# Shaping a minibinder against a bacterial dehydratase

A phenylalanine sits in a surface loop of this bacterial dehydratase, its aromatic ring flanked by a small alanine and a glycine. That loop and its neighbors form the site for an 86-residue helical minibinder.

Target sequence: MTLWFDDLTVGRAWSGASRTVTEADVDGFAELTWDRFPLHTSEEFAKRTAFGTRIAHGLLGLAFAHGLMWANTHELDDSVIAFIGIRDWKFLGPIYFGDTMRVEYEVVEQRRSTTKPDRGVIEFAVRVINQHGDVVQQGVKTMLIGSEKQ

Starting binder: GDDDDEELEEAKRQLKKIIRRLLRRLDSSDSEPSAEERRAVVREVTKLQPYLDDELQEVGMEVVGALAEPRAEARRVYEEALAKLE

This is the structural model for those sequences.
């Protein structure tokens, strides 16, 4: 069922699906992005750090959070016009290999376009939560969402 | 609002307890913390991070970073962190 702009009222919230982060995920992200920093790729390097073992890239956590939102319900597949921004994204703690991440997200802003009334801006507050209940990342995703045509 | 202020003050109190424990460890042991000990502290600080303001989140990350530093640098970081929390 498609959710349109008018369905996305402030306070509407979701608990998303979960995903376990694997070594293969992190190695793939390092190869794809060329971010091969040893904290993510070398156990010998990483075990000397405060984290004590390899951790996922912060940006991989953000990418997985986005994907988990999309895979959750598919309710926005037809209504999204554009993904227009991310603001105040914070990397609050590490994501270790083997951690299971889930997302919670909530509409915190619903603002109709002043120039095109068939759409508007929706802001989602997003929290990335590990298997211990720790919020390891959080921030706001800004989307341009269309209205249902009459 | 008022609930956010209470959460901030509790998180500050908990962070101070962590730092004081780390300082006591420096006083009572010549050994560096193990990887397991460091991960435990990282998890403790991570639990507090969503309740801290931006400045104090940086303090929390500085404390985490010092877990792998030589004793003199770690002590300096922990003492500075406590001062910022007062």
């Amino acid at each position: 069922m498609t959710l349109w702009f008018d369905d996305l009222t402030v306070g509407r919230a979701w608990s998303g699906a979960s995903r376990t982060v694997t070594e293969a995920d992190v190695d793939g992200f390092a190869e794809l992005t060329w971010d091969r920093f040893p904290l993510h790729t070398s156990e010998e390097f990483a075990k000397r750090t405060a984290f004590g073992t390899r951790i996922a890239h912060g940006l991989l956590g953000l990418a997985f959070a986005h994907g988990l939102m999309w895979a959750n319900t598919h309710e926005l597949d037809d209504s999204v016009i554009a993904f227009i921004g991310i603001r105040d994204w914070k990397f609050l703690g590490p994501i270790y290999f083997g951690d299971t991440m889930r997302v919670e997200y909530e509409v915190v802003e619903q603002r109709r376009s002043t120039t095109k009334p068939d759409r508007g801006v929706i802001e989602f507050a997003v929290r990335v939560i590990n298997q211990h209940g720790d919020v390891v990342q959080q921030g706001v995703k800004t989307m341009l969402i269309g209205s249902e045509k009459q | 609002g008022d609930d956010d202020d209470e959460e901030l003050e509790e998180a500050k109190r908990q962070l101070k307890k962590i730092i004081r424990r780390l300082l006591r460890r420096l006083d009572s042991s010549d050994s560096e913390p193990s990887a397991e000990e460091r991960r435990a502290v990282v998890r403790e600080v991570t639990k507090l991070q969503p309740y801290l303001d931006d400045e104090l989140q940086e303090v929390g990350m500085e404390v985490v970073g010092a877990l792998a530093e030589p004793r003199a640098e770690a002590r300096r970081v922990y003492e500075e962190a406590l001062a910022k929390l007062e």

Every structure and binding outcome in this document comes from computation rather than experiment.

The phenylalanine is the target's F51, and the binder approaches it with helices 2 and 3. In the starting model, binder V42 rests against target F51 and P94, while binder Q49 and P50 cover target L92. Around this nonpolar patch, binder R43 pairs with target D134, and binder D54 with target K90. Each variant is built on the current lead, meaning the best design so far, and judged against it. All edits are to the binder.

## Helix 2 and the loops it faces

R43M, Q49G and M61L are evaluated together, and the predicted effect on binding is unfavorable. In the current lead, R43 lies against target H132 and forms a salt bridge with D134, while Q49 contacts target L92 and M61 grazes it. The variant cannot be placed reliably on the target, so its contacts are unknown. Losing a charge and putting a flexible glycine into a helix are both plausible costs. The starting design stays.

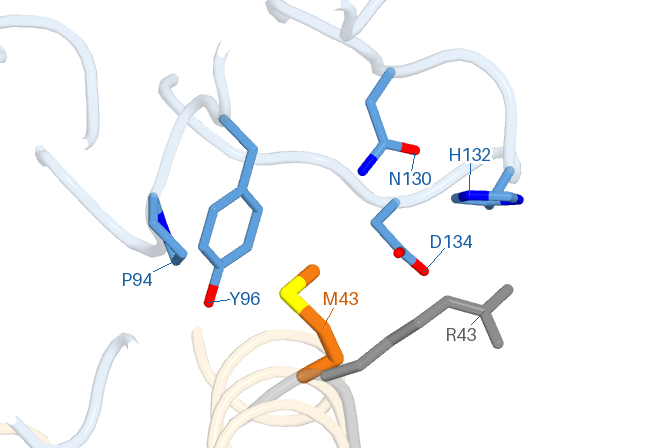
R43M is shown near target P94, Y96, H132 and D134, with the old side chain in gray, the new one in orange and target residues in blue. In every panel, a dashed line is a polar contact in that particular model; the text follows the consensus of the predictions, so the two can differ.

With R38K, the complex is predicted to hold about as well as before. R38, on helix 2, donates hydrogen bonds to the backbone of target K47 and T49 and leans on A50. Lysine keeps only the A50 contact in this model. Its positive charge may still suit the backbone carbonyls at the end of the target's helix, but the edit brings no gain and is not kept.

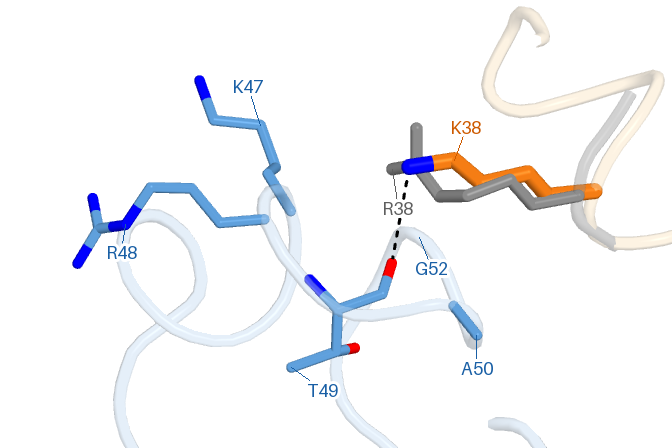
R38K is shown beside target K47, R48, T49, A50 and G52.

The next model carries R38W, which appears to impair binding severely. No dependable arrangement of the two proteins emerges. Arginine reaches the target backbone with a slim, flexible, charged side chain, and a rigid, neutral indole probably cannot take over that role. The edit is dropped.

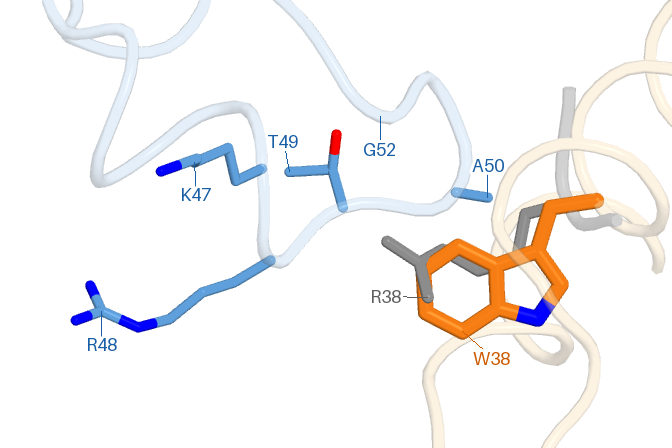
R38W is shown with the target stretch from K47 to A50, along with G52.

## Helix 3 and the surface around target F51

Following M61W, the complex is predicted to be more stable. Methionine at this helix 3 position only brushes target L92. Tryptophan lies against target F51, F91, L92 and G93 and forms a hydrogen bond to the F91 backbone. The likely reason for the gain is that its broad ring spans two loops, burying nonpolar surface while offering an NH to a backbone carbonyl. As the only edit, M61W earns the credit, and this variant becomes the current lead.

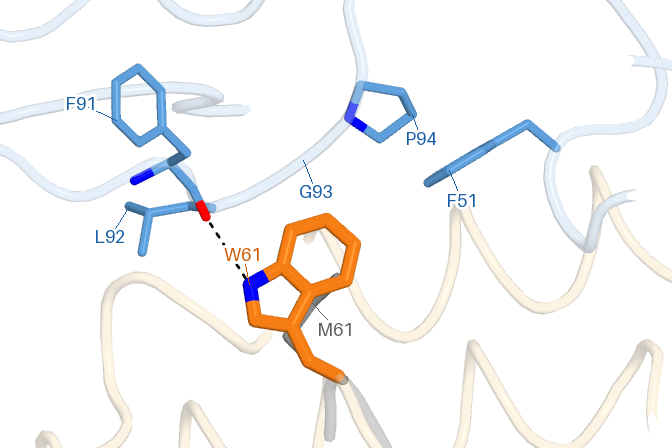
M61W is shown among target F51, F91, L92, G93 and P94.

A68W is assessed next, and the computed call is strongly unfavorable. A68, farther along helix 3, sits against target T49, whereas the tryptophan variant has no trustworthy bound structure. Where a methyl group already reaches the target, there is probably little room for a double ring. Alanine stays.

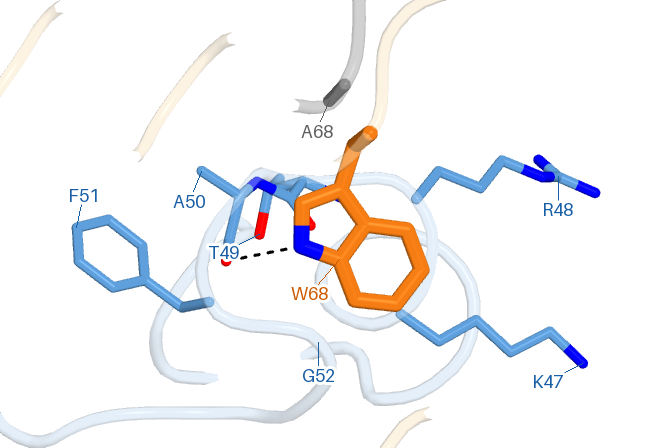
A68W is shown next to the target segment from K47 to G52.

Owing to R38K, R39T and G65Y together, the modeled complex strengthens. G65 has no steady target contact, but Y65 reaches target F51. T39 keeps the arginine's contact with target Y96 and gives up the one with F51. K38, in this setting, retains the hydrogen bonds to the backbone of target K47 and T49 as well as the contact with A50.

Nearby, binder A35 gains target G52 and binder A68 gains target A50, while binder V42 loses F51. Aromatic packing by Y65 is an attractive explanation, especially as R38K alone is neutral, but no variant isolates it. All three edits pass into the current lead.

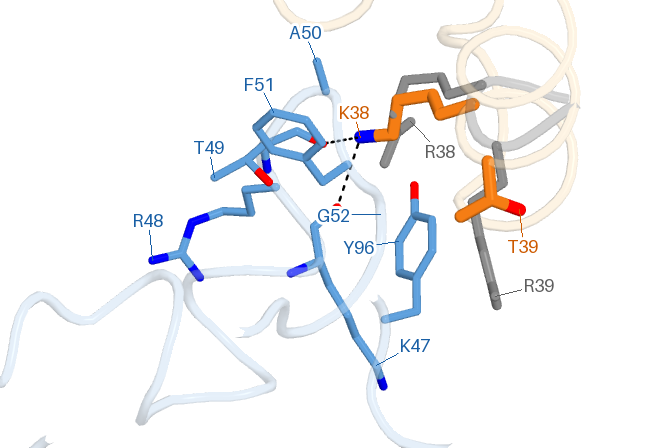
R38K and R39T are shown with target K47 through G52 and Y96.

## The binder's periphery and the edge at target D134

Modeled on its own, G1S appears to leave binding essentially unaffected. Neither glycine nor serine at the binder's N-terminus makes a lasting contact with the target, so the added hydroxyl has no partner there. The edit is not carried forward.

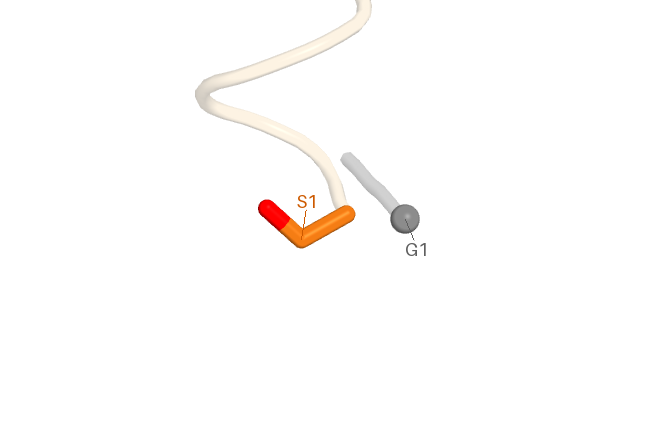
G1S is shown, with no target residue close enough to be drawn.

Following K47R, P70G and R71K, the complex is expected to be about equally stable. Binder position 47, on helix 2, forms a salt bridge with target D134 as either lysine or arginine. Positions 70 and 71, in a loop and helix 4, stay off the target before and after. Binder K38 loses its hydrogen bond to the target's own K47, with no evident net cost. The current lead is unchanged.

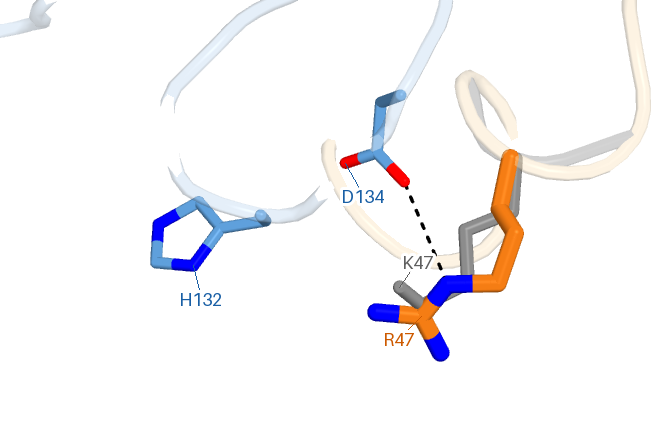
The binder edit K47R is shown beside target H132 and D134.

## Target L92 and the charged rim

Q49L, L56E and W61P are evaluated as a set, and the prediction is strongly unfavorable. In the current lead, Q49 touches target L92, L56 has no steady target partner, and W61 bridges the target's F51 and L92 loops. The variant finds no convincing placement. Proline removes the indole and lacks the backbone NH that a helix needs, so it is a natural suspect, though a new charge at position 56 could also disturb the fold. None of the edits is kept.

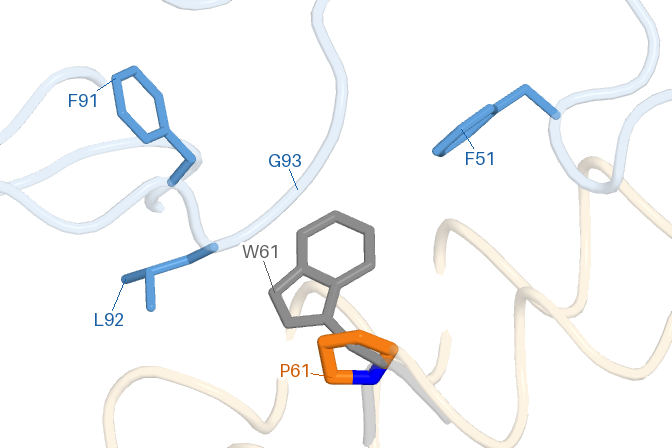
W61P is laid onto the earlier design's pose, with target F51, F91, L92 and G93.

Owing to R43K, K47M and Q57R, the predicted complex weakens sharply. Before these edits, binder R43 and K47 both form salt bridges with target D134, R43 also rests on and hydrogen-bonds to target H132, and Q57 skims target K90 and L92. The variant's position is too uncertain to read contacts from. Methionine cannot make a salt bridge, lysine has less reach than arginine, and R57 may bring a positive charge near target K90. Any of these could contribute, and the set is discarded.

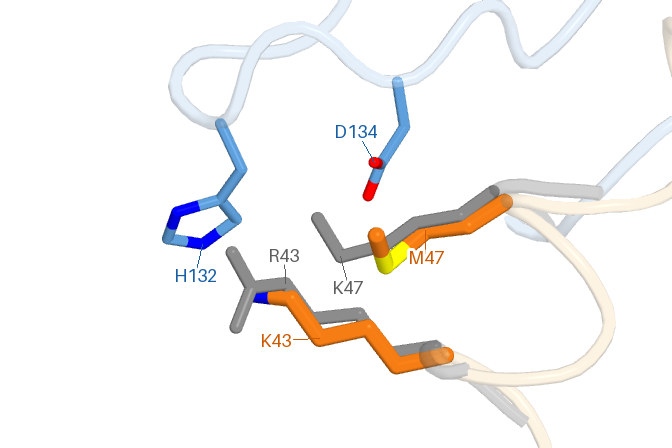
R43K and K47M are shown with target H132 and D134.

The model in this case combines K47R, E58R and Y78W, and they appear to enhance binding. R47 keeps the salt bridge that lysine makes with target D134, while positions 58 and 78 have no steady target contact in either form. The contacts do not explain the gain, and K47R has already appeared in a neutral variant. The three edits join the current lead as a group.

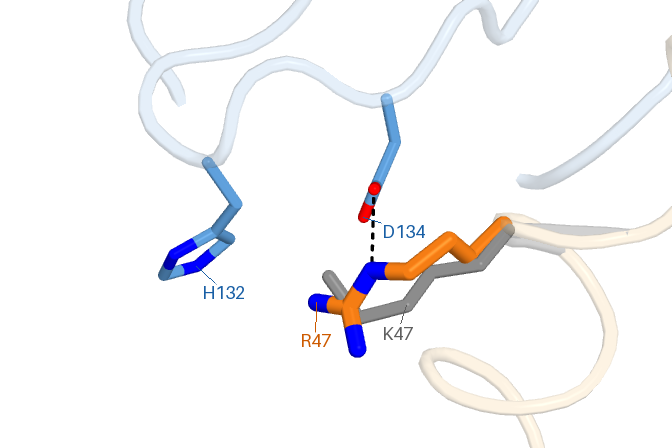
K47R on the binder is shown near target H132 and D134.

## Target Y96 and the neighboring backbone

Following T39A, V42L and D54N, the complex is predicted to be far less stable. A39 no longer reaches target Y96. L42 touches target F51 and P94, as valine does in the current lead, and N54 replaces the salt bridge to target K90 with a hydrogen bond. Binder A35 also loses target G52, and binder K38 loses its hold on target K47 and A50. The larger leucine may nudge helix 2 away, but that cannot be separated from the lost packing and charge. All three edits are set aside.

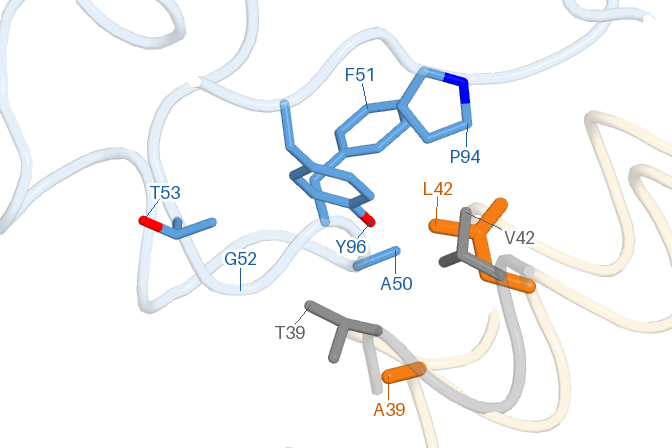
V42L and T39A are shown with target A50 through T53, P94 and Y96.

T39R, Q57A and A81S are assessed together, and the computed call is unfavorable. Restoring arginine at position 39 preserves the contact with target Y96. A57 gives up glutamine's light touch on target K90 and L92, and position 81 remains off the interface. Binder R47 gains packing against target D134, but binder R43 loses its hydrogen bond to target H132. These modest shifts point to no clear cause, and the current lead stands.

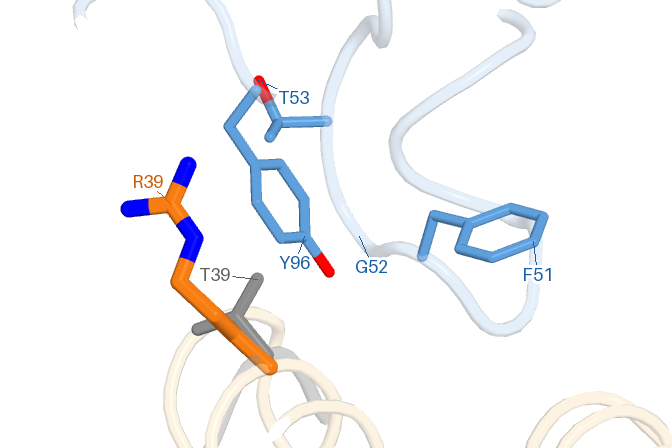
T39R is shown near target F51, G52, T53 and Y96.

With K38R, R47E and Q57A, the modeled complex weakens greatly. The current lead has K38 on the target backbone, R47 paired with target D134, and Q57 just reaching target K90 and L92. The variant yields no reliable bound arrangement. Arginine is already tolerated at position 38, so suspicion falls mainly on R47E, which would set one carboxylate against another, although Q57A may add to the cost. The edits are dropped.

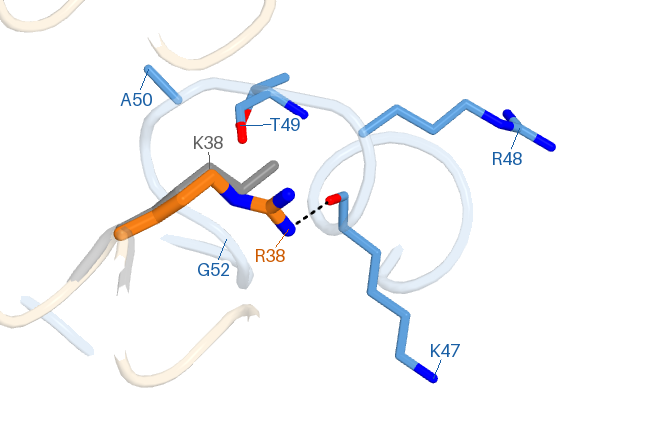
K38R is shown alongside target K47, R48, T49, A50 and G52.

## Across the interface helices and beyond them

Modeled together, A35V, K38L and W61F appear to impair binding severely. V35 still meets target G52. L38, whose side chain cannot donate hydrogen bonds, loses those to the target backbone and only grazes T49, A50 and G52. F61 keeps target L92 but loses F51, G93 and the hydrogen bond to F91. Loosening two attachment points at once may be more than the interface can absorb. The current lead is retained.

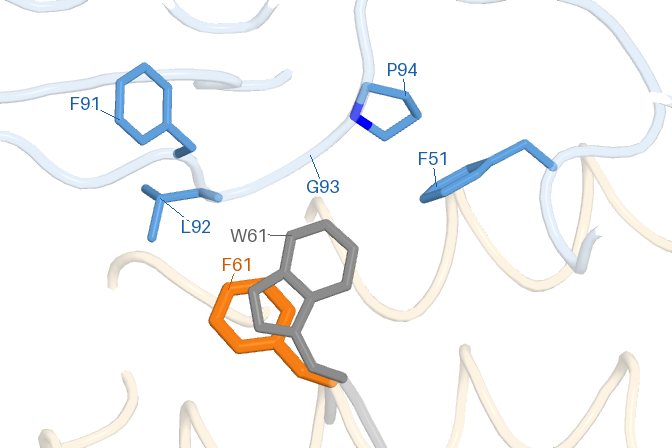
W61F is shown among target F51, F91, L92, G93 and P94.

Following S28R, the complex is computed to be about as stable as before. This helix 1 position makes no steady contact with the target as serine or as arginine, suggesting that an extra positive charge does little without a partner. The edit is not adopted.

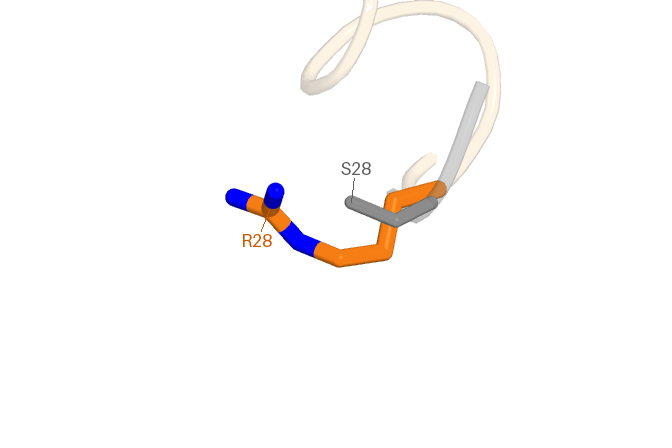
S28R is shown, with no target residue near enough to appear.

T39V, W61F and A68I are evaluated in combination, and the predicted effect is neutral. F61 again retains only target L92 from tryptophan's contacts. V39, however, adds target G52 to its contact with Y96, and I68 keeps alanine's contacts with target T49 and A50.

Elsewhere, binder R43 trades its hydrogen bond to target H132 for packing against Y96 and a salt bridge with target D99. Binder R47 gains packing against target D134, and binder L67 loses target A50. The new contacts may offset the smaller ring, or W61F may cost little in this setting. With no net gain, the current lead stays.

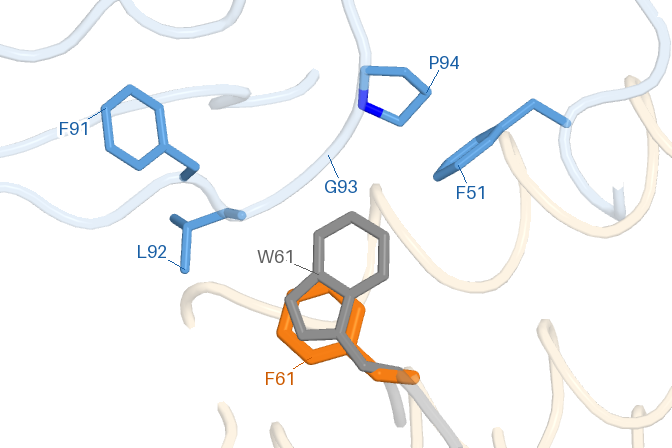
W61F is shown with target F51 and the stretch from F91 to P94.

With S29T, the complex is expected to hold much as before. Neither serine nor threonine in this binder loop engages the target steadily, so the extra methyl group has nothing to meet across the interface. The edit is left out.

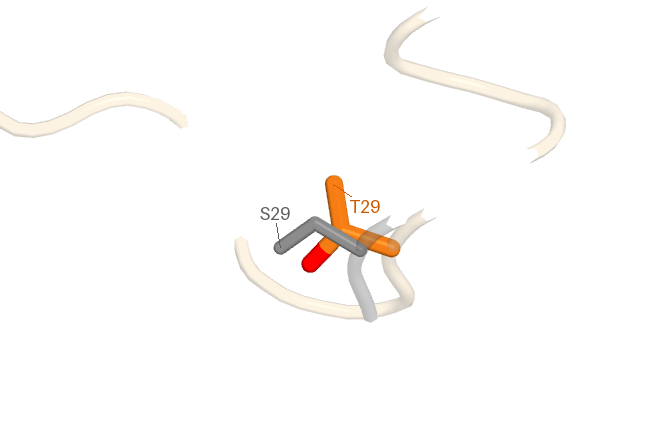
S29T is shown, with no target residue within drawing range.

## The whole interface

The best design overall carries R38K, R39T, K47R, E58R, M61W, G65Y and Y78W. It is predicted to bind far better than the starting binder, and its interface is modeled with confidence.

Final binder: GDDDDEELEEAKRQLKKIIRRLLRRLDSSDSEPSAEEKTAVVREVTRLQPYLDDELQRVGWEVVYALAEPRAEARRVWEEALAKLE

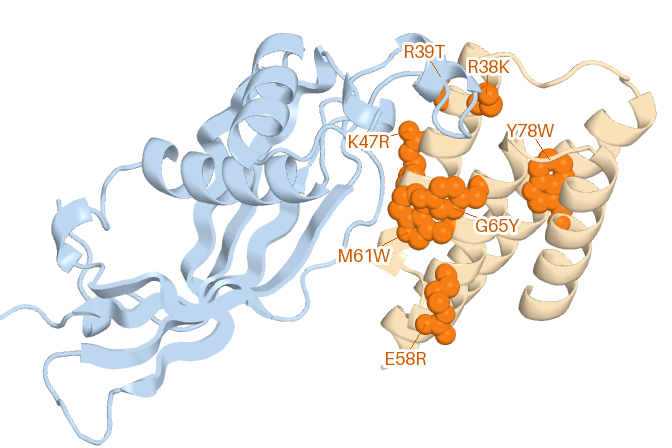
The whole final complex is shown with the target in pale blue, the binder in pale orange, and side chains that differ from the start as orange spheres.

The predictions favor a binder that covers the target's F51 and L92 loops with aromatic side chains from helix 3. Tryptophan at binder position 61 has the clearest support, combining broad packing with a hydrogen bond to the target F91 backbone, although phenylalanine is tolerated in one combination. Tyrosine at 65 adds contact with target F51 as part of a favorable set. Binder V42, T46, Q49, P50 and L67 fill out the surrounding surface, with threonine at 39 meeting target Y96 and alanine at 68 meeting target T49 and A50. Valine and isoleucine, respectively, fit those last two positions in a neutral variant.

At the edges, the models prefer complementary polar groups: lysine or arginine at binder position 38 for the backbone of target K47 and T49, arginine at 43 for target H132, a positive side chain at 47 for target D134, and aspartate at 54 for target K90. The last three preferences rest on variants with several edits and are less certain.

The predictions argue directly against tryptophan at binder positions 38 and 68. Combined edits also caution against leucine at 38, proline at 61, and removing or reversing the charges along the rim. Added bulk looks most useful where a side chain falls short of nonpolar target surface, while single edits away from the interface leave predicted binding about where it is.